User: The target is venom protein 59.1 from the scorpion Lychas mucronatus.

Its sequence is: EQECNCDKSCEPVKDCTFGTAMDKCGCCEVCAVGIGHFCGKFFNNAVCAEGLKCAKLGEGADGEALEICLRA

The starting minibinder, 82 residues long, is: GSYMKKFEKMFNSMSKEEQKAVIDIIYYLLEEIIEEASDKEIIDFAQSWGEDEGGYKNLSVEEAKEVLKEIAEIFKKLREEQ

What site does it cover?

Model: A largely hydrophobic surface of strands and loops. On the target, Phe38, Phe43 and Leu66 face binder helix 1, Leu57 and Leu70 face helix 2, and Phe18, Gly36 and His37 face helix 3. Every structure and binding outcome here comes from computation rather than experiment.

User: What do Tyr3→Pro and Glu18→Asp do to the binder?

Model: They are predicted to be neutral, so the start remains the running best. In helix 1, proline still touches target Phe38 and Phe43, but gives up tyrosine's contact with target His37 and its hydrogen bond to the Phe38 backbone. Glu18, in helix 2, had little contact to lose.

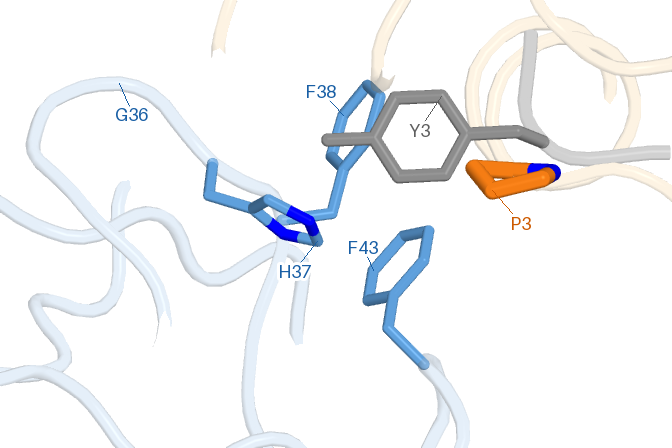
Tyr3→Pro, with the old side chain gray, the new one orange, and target residues including His37, Phe38 and Phe43 blue. Throughout, dashed lines are the polar contacts of just the one model drawn; a bond that most other predictions lack is treated as absent in the text.

User: And Tyr3→Pro with Leu29→Met?

Model: Computed binding stays about level, and neither is kept. Pro3 meets only target Phe38. In helix 2, Met29 trades target Ile35 and Ile68 for Gly36 while holding Leu70, apparently exchanging one hydrophobic fit for another.

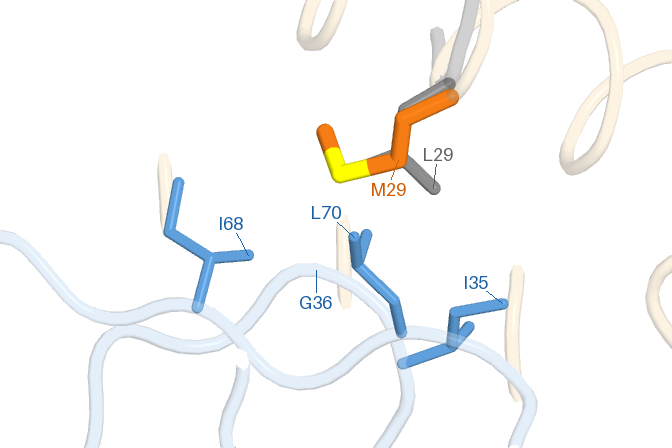
Leu29→Met among target Ile35, Gly36, Ile68 and Leu70.

User: What about Phe7→Tyr and Met14→Gln?

Model: This mutant is predicted to impair binding severely. Phe7 lay against target Phe38 and Leu66, and Met14, in a loop, against target Gly58, Glu59 and Leu66. Both replacements only graze the surface. Added polarity probably suits this greasy patch poorly, though the blame cannot be divided.

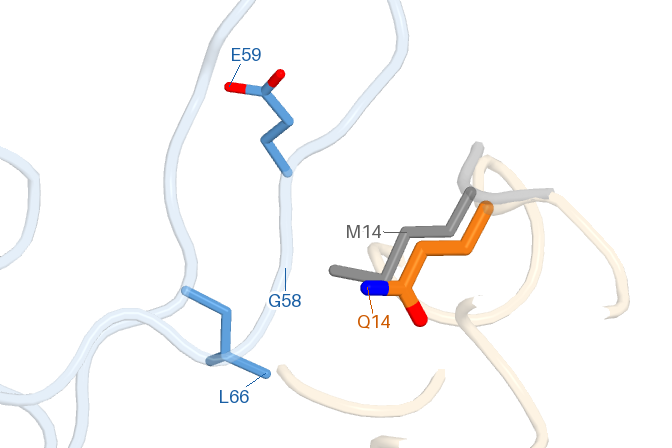
Met14→Gln beside target Gly58, Glu59 and Leu66.

User: How do Tyr3→Glu and Phe45→Leu fare?

Model: They are predicted to be beneficial, and the mutant becomes the running best. Glu3 leaves target Phe43 but keeps the Phe38 backbone bond and adds a hydrogen bond to His37. In helix 3, Leu45 reaches target His37 as well as Gly36. Engaging that histidine may help, through either mutation.

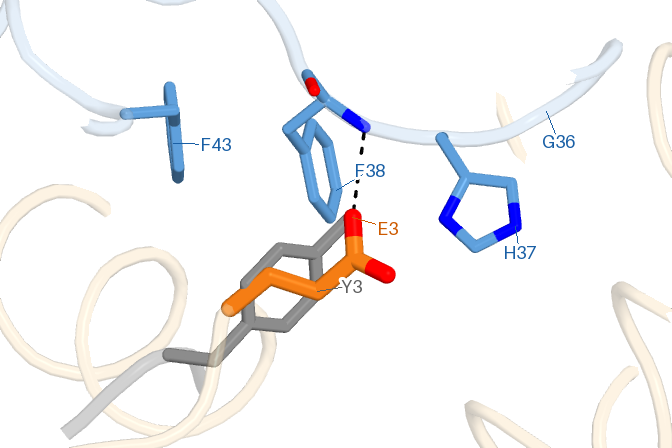
Tyr3→Glu near target His37, Phe38 and Phe43.

User: From there, Glu3→Pro and Leu45→Ala?

Model: Computed binding goes down. Proline touches target Phe38 and Phe43 but cannot make glutamate's hydrogen bonds, while the small Ala45 merely brushes target Ile35. Both positions let go of target His37, a plausible cause.

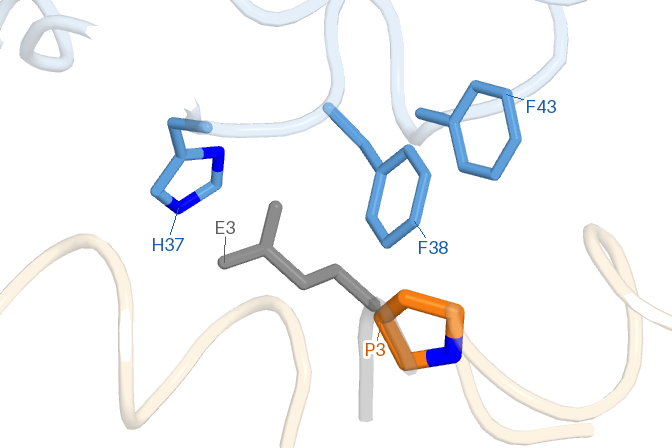
Glu3→Pro beside target His37, Phe38 and Phe43.

User: Suppose Glu3→Pro and Leu45→Ala come with Ser13→Thr and Ser48→Ile.

Model: That mutant is slightly superior by the score, and all four mutations carry forward. Pro3 and Ala45 again make sparse contact. However, Ile48 in helix 3 rests on target His37 and Phe38, where serine hardly reached the histidine. Thr13 in helix 1 keeps a hydrogen bond to the target's Ala61 backbone and adds packing there. Together, these two appear to more than repay the cost of the other pair.

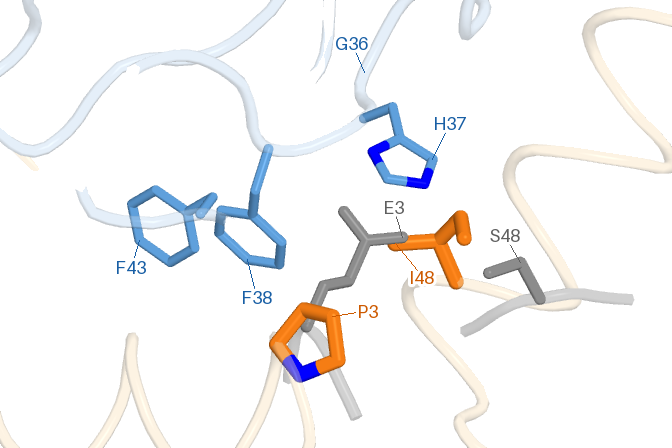
Glu3→Pro and Ser48→Ile around target His37, Phe38 and Phe43.

User: What happens with Glu18→Lys and Asp44→Leu?

Model: They are predicted to destabilize the complex. In the running best, Glu18 hydrogen-bonds to the backbone of target Glu59, and lysine loses that link. Leu44 in helix 3 touches target Thr17 as well as Phe18, but binder Lys40 loses its bond to Thr17 and its contact with Phe18. The losses may outweigh the new packing.

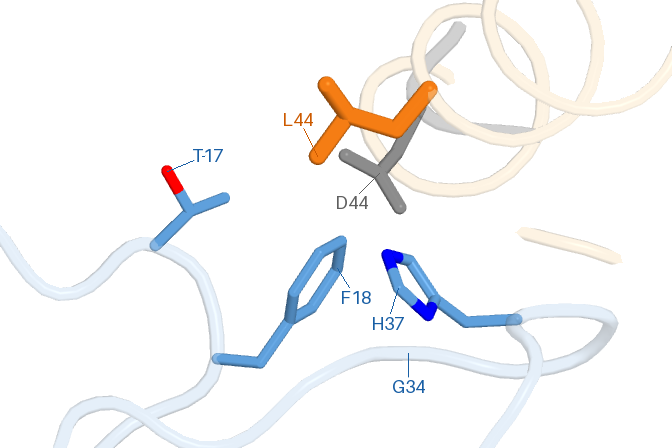
Asp44→Leu near target Thr17, Phe18 and Gly34.

User: And Phe7→Ala with Ile33→Glu?

Model: Computed binding falls sharply. Glu33 in helix 2 keeps isoleucine's contact with target Ile35 and even gains a salt bridge and hydrogen bonds to Arg71. Ala7 still touches target Phe38 and Leu66, but a methyl group buries far less than a ring. The missing ring, a charge beside Ile35, or both could be responsible.

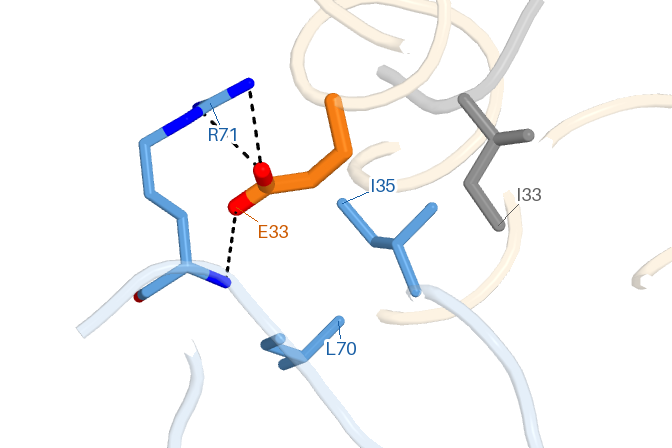
Ile33→Glu by target Ile35, Leu70 and Arg71, with the old binder laid onto the new pose.

User: What of Gly1→Met, Pro3→Tyr, Thr13→Ser and Asn58→Lys?

Model: The set is predicted to be deleterious. Binder loop positions 1 and 58 have no lasting target contact before or after. Tyr3 adds hydrogen bonds to target His37 and Phe38, and Ser13 holds target Ala61 as threonine did. Binder Met4 and Ile48 do lose Phe38, but the contacts offer no clear explanation.

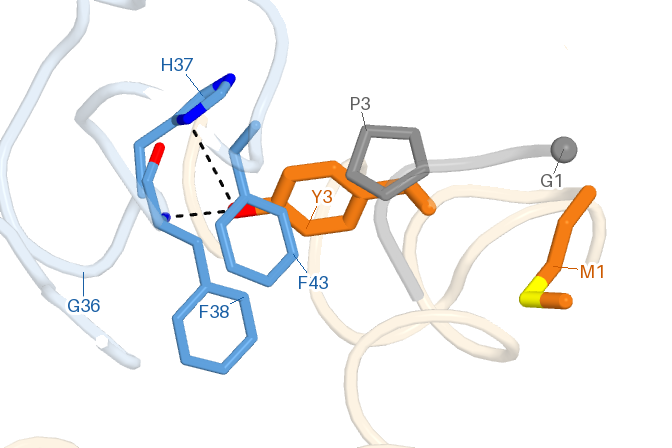
Pro3→Tyr and Gly1→Met, shown with target His37, Phe38 and Phe43.

User: How about Leu29→Met with Lys40→Leu?

Model: These are predicted to improve binding slightly, and both join the running best. The flexible Met29 adds target Gly36 to leucine's Leu70 contact. Leu40 in helix 3 stays against target Thr17, without lysine's hydrogen bond or Phe18 contact. Binder Val22 and Ile26 also settle onto target Leu57, so helix 2 may sit better. Neither mutation can be credited alone.

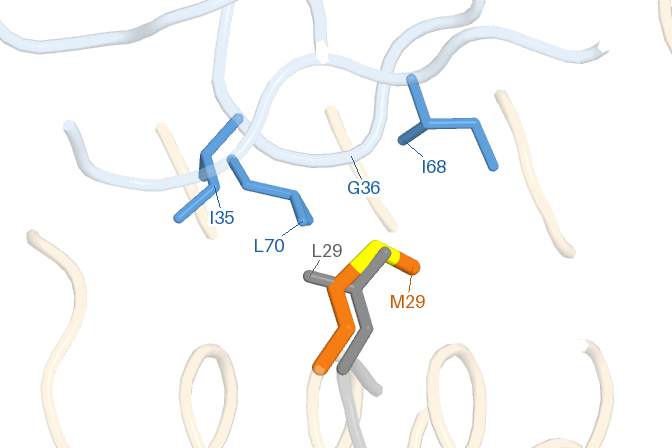
Leu29→Met with target Ile35, Gly36, Ile68 and Leu70.

User: What do Ile25→Thr, Leu40→Val, Glu41→Asp and Ser48's replacement changing again, Ile48→Tyr, bring?

Model: They are predicted to be neutral and are not kept. Thr25 in helix 2 still meets target Leu57, and Val40 shifts from target Thr17 to Phe18. The shorter Asp41 loses target Phe18 and the Arg71 salt bridge, while Tyr48 retains its packing and hydrogen-bonds to the target's Phe38 backbone. Gains and losses may cancel.

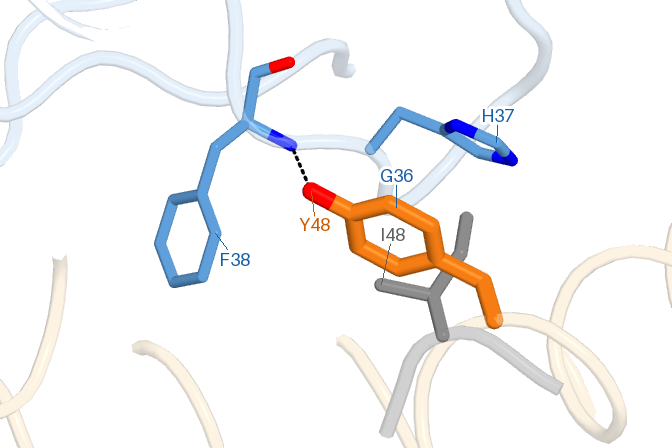
Ile48→Tyr beside target Gly36, His37 and Phe38.

User: And Met10→Lys, Met14→Asn, Glu18→Thr and Trp49→Leu?

Model: This mutant is far inferior by the score, and it cannot be placed reliably on the target, so its contacts are unknown. Previously, Met10 in helix 1 spanned target Phe43 and Glu64 through Leu66, while Met14 and Glu18 covered target Gly58 and Glu59. Trp49 in helix 3 bonded to the target's Gly36 backbone and leaned on Phe38 and Ile68. Removing so much nonpolar bulk probably undermines the interface.

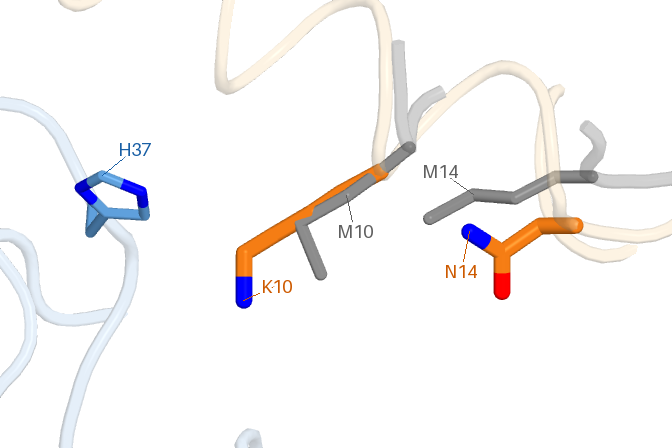
Met10→Lys and Met14→Asn with target His37, the old binder laid onto the new pose.

User: What about Glu18→Asp and Ile25→Thr?

Model: Computed binding hardly moves, and the running best stands. Asp18 drops away from target Gly58 and Glu59, while Thr25 stays on target Leu57. Glu18's hydrogen bond therefore seems dispensable.

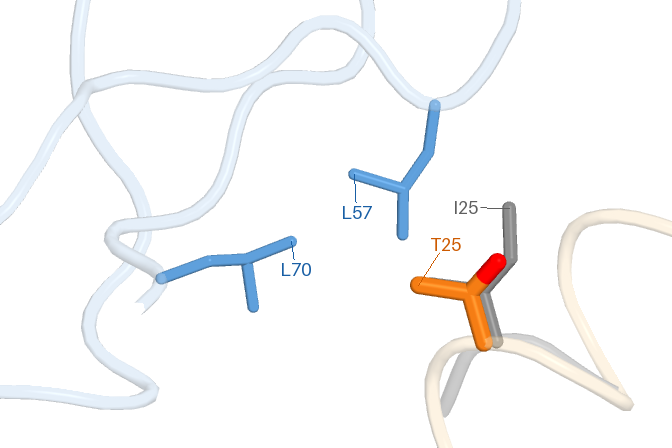
Ile25→Thr near target Leu57 and Leu70.

User: And Ile25→Lys with Lys69→Asn?

Model: The pair is predicted to be neutral and is left out. Lysine preserves the contact with target Leu57, presumably through its long carbon chain, and adds a hydrogen bond to that residue's backbone. Binder position 69, in helix 4, makes no steady contact either way.

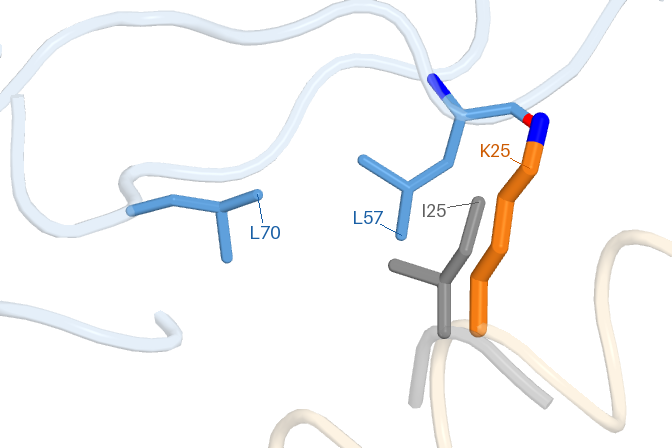
Ile25→Lys beside target Leu57 and Leu70.

User: How do Thr13→Val and Met29→Trp fare?

Model: They are predicted to destabilize the complex greatly. Valine touches target Gly60 and Ala61 but lacks threonine's hydroxyl and loses the backbone bond. Trp29 adds target Ile35 to Gly36 and Leu70, yet binder Val22 and Leu40 lose target Leu66 and Thr17, respectively. The bulky ring may shift the binder, the missing bond may matter, or both.

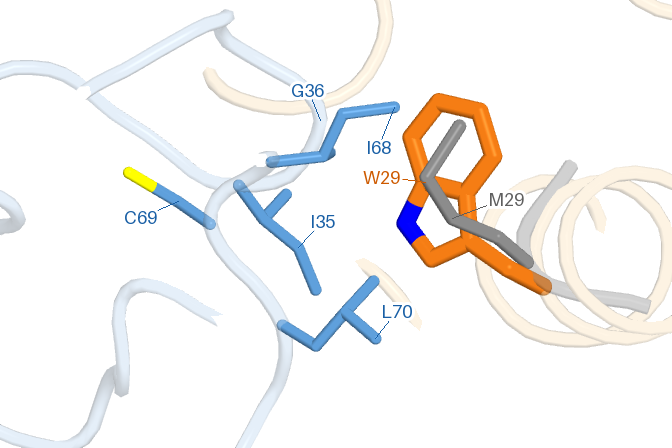
Met29→Trp among target Ile35, Gly36, Ile68 and Leu70.

User: Which design ranks highest overall?

Model: The one carrying Tyr3→Pro, Ser13→Thr, Leu29→Met, Lys40→Leu, Phe45→Ala and Ser48→Ile. Its predicted binding is far better than the start's, and its interface is confidently modelled.

Its sequence is: GSPMKKFEKMFNTMSKEEQKAVIDIIYYMLEEIIEEASDLEIIDAAQIWGEDEGGYKNLSVEEAKEVLKEIAEIFKKLREEQ

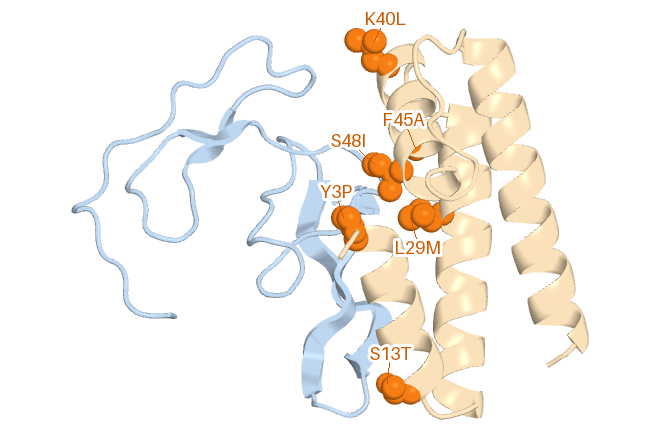
The final complex, with the target pale blue, the binder pale orange and side chains that differ from the start as orange spheres.

User: So what does this target want from a binder?

Model: The predictions favor broad hydrophobic coverage, although mutations came in groups, so individual roles are inferred. Binder Phe7, Met10, Met14 and Trp49 appear to carry the interface, laying large nonpolar side chains around target Phe38 and Leu66. Position 48 suits a side chain that reaches target His37 and Phe38, such as isoleucine or tyrosine. Position 29 suits methionine or leucine against target Leu70, and position 13 a small hydroxyl side chain for the target's Ala61 backbone. Binder positions 3, 25 and 40 accept more variety.

The predictions disfavor mutants that shrink the hydrophobic anchors or make them polar, or that combine a bulky ring at 29 with loss of the hydroxyl at 13. Avoid trading nonpolar packing for extra hydrogen bonds or salt bridges, which do not reliably raise computed binding here.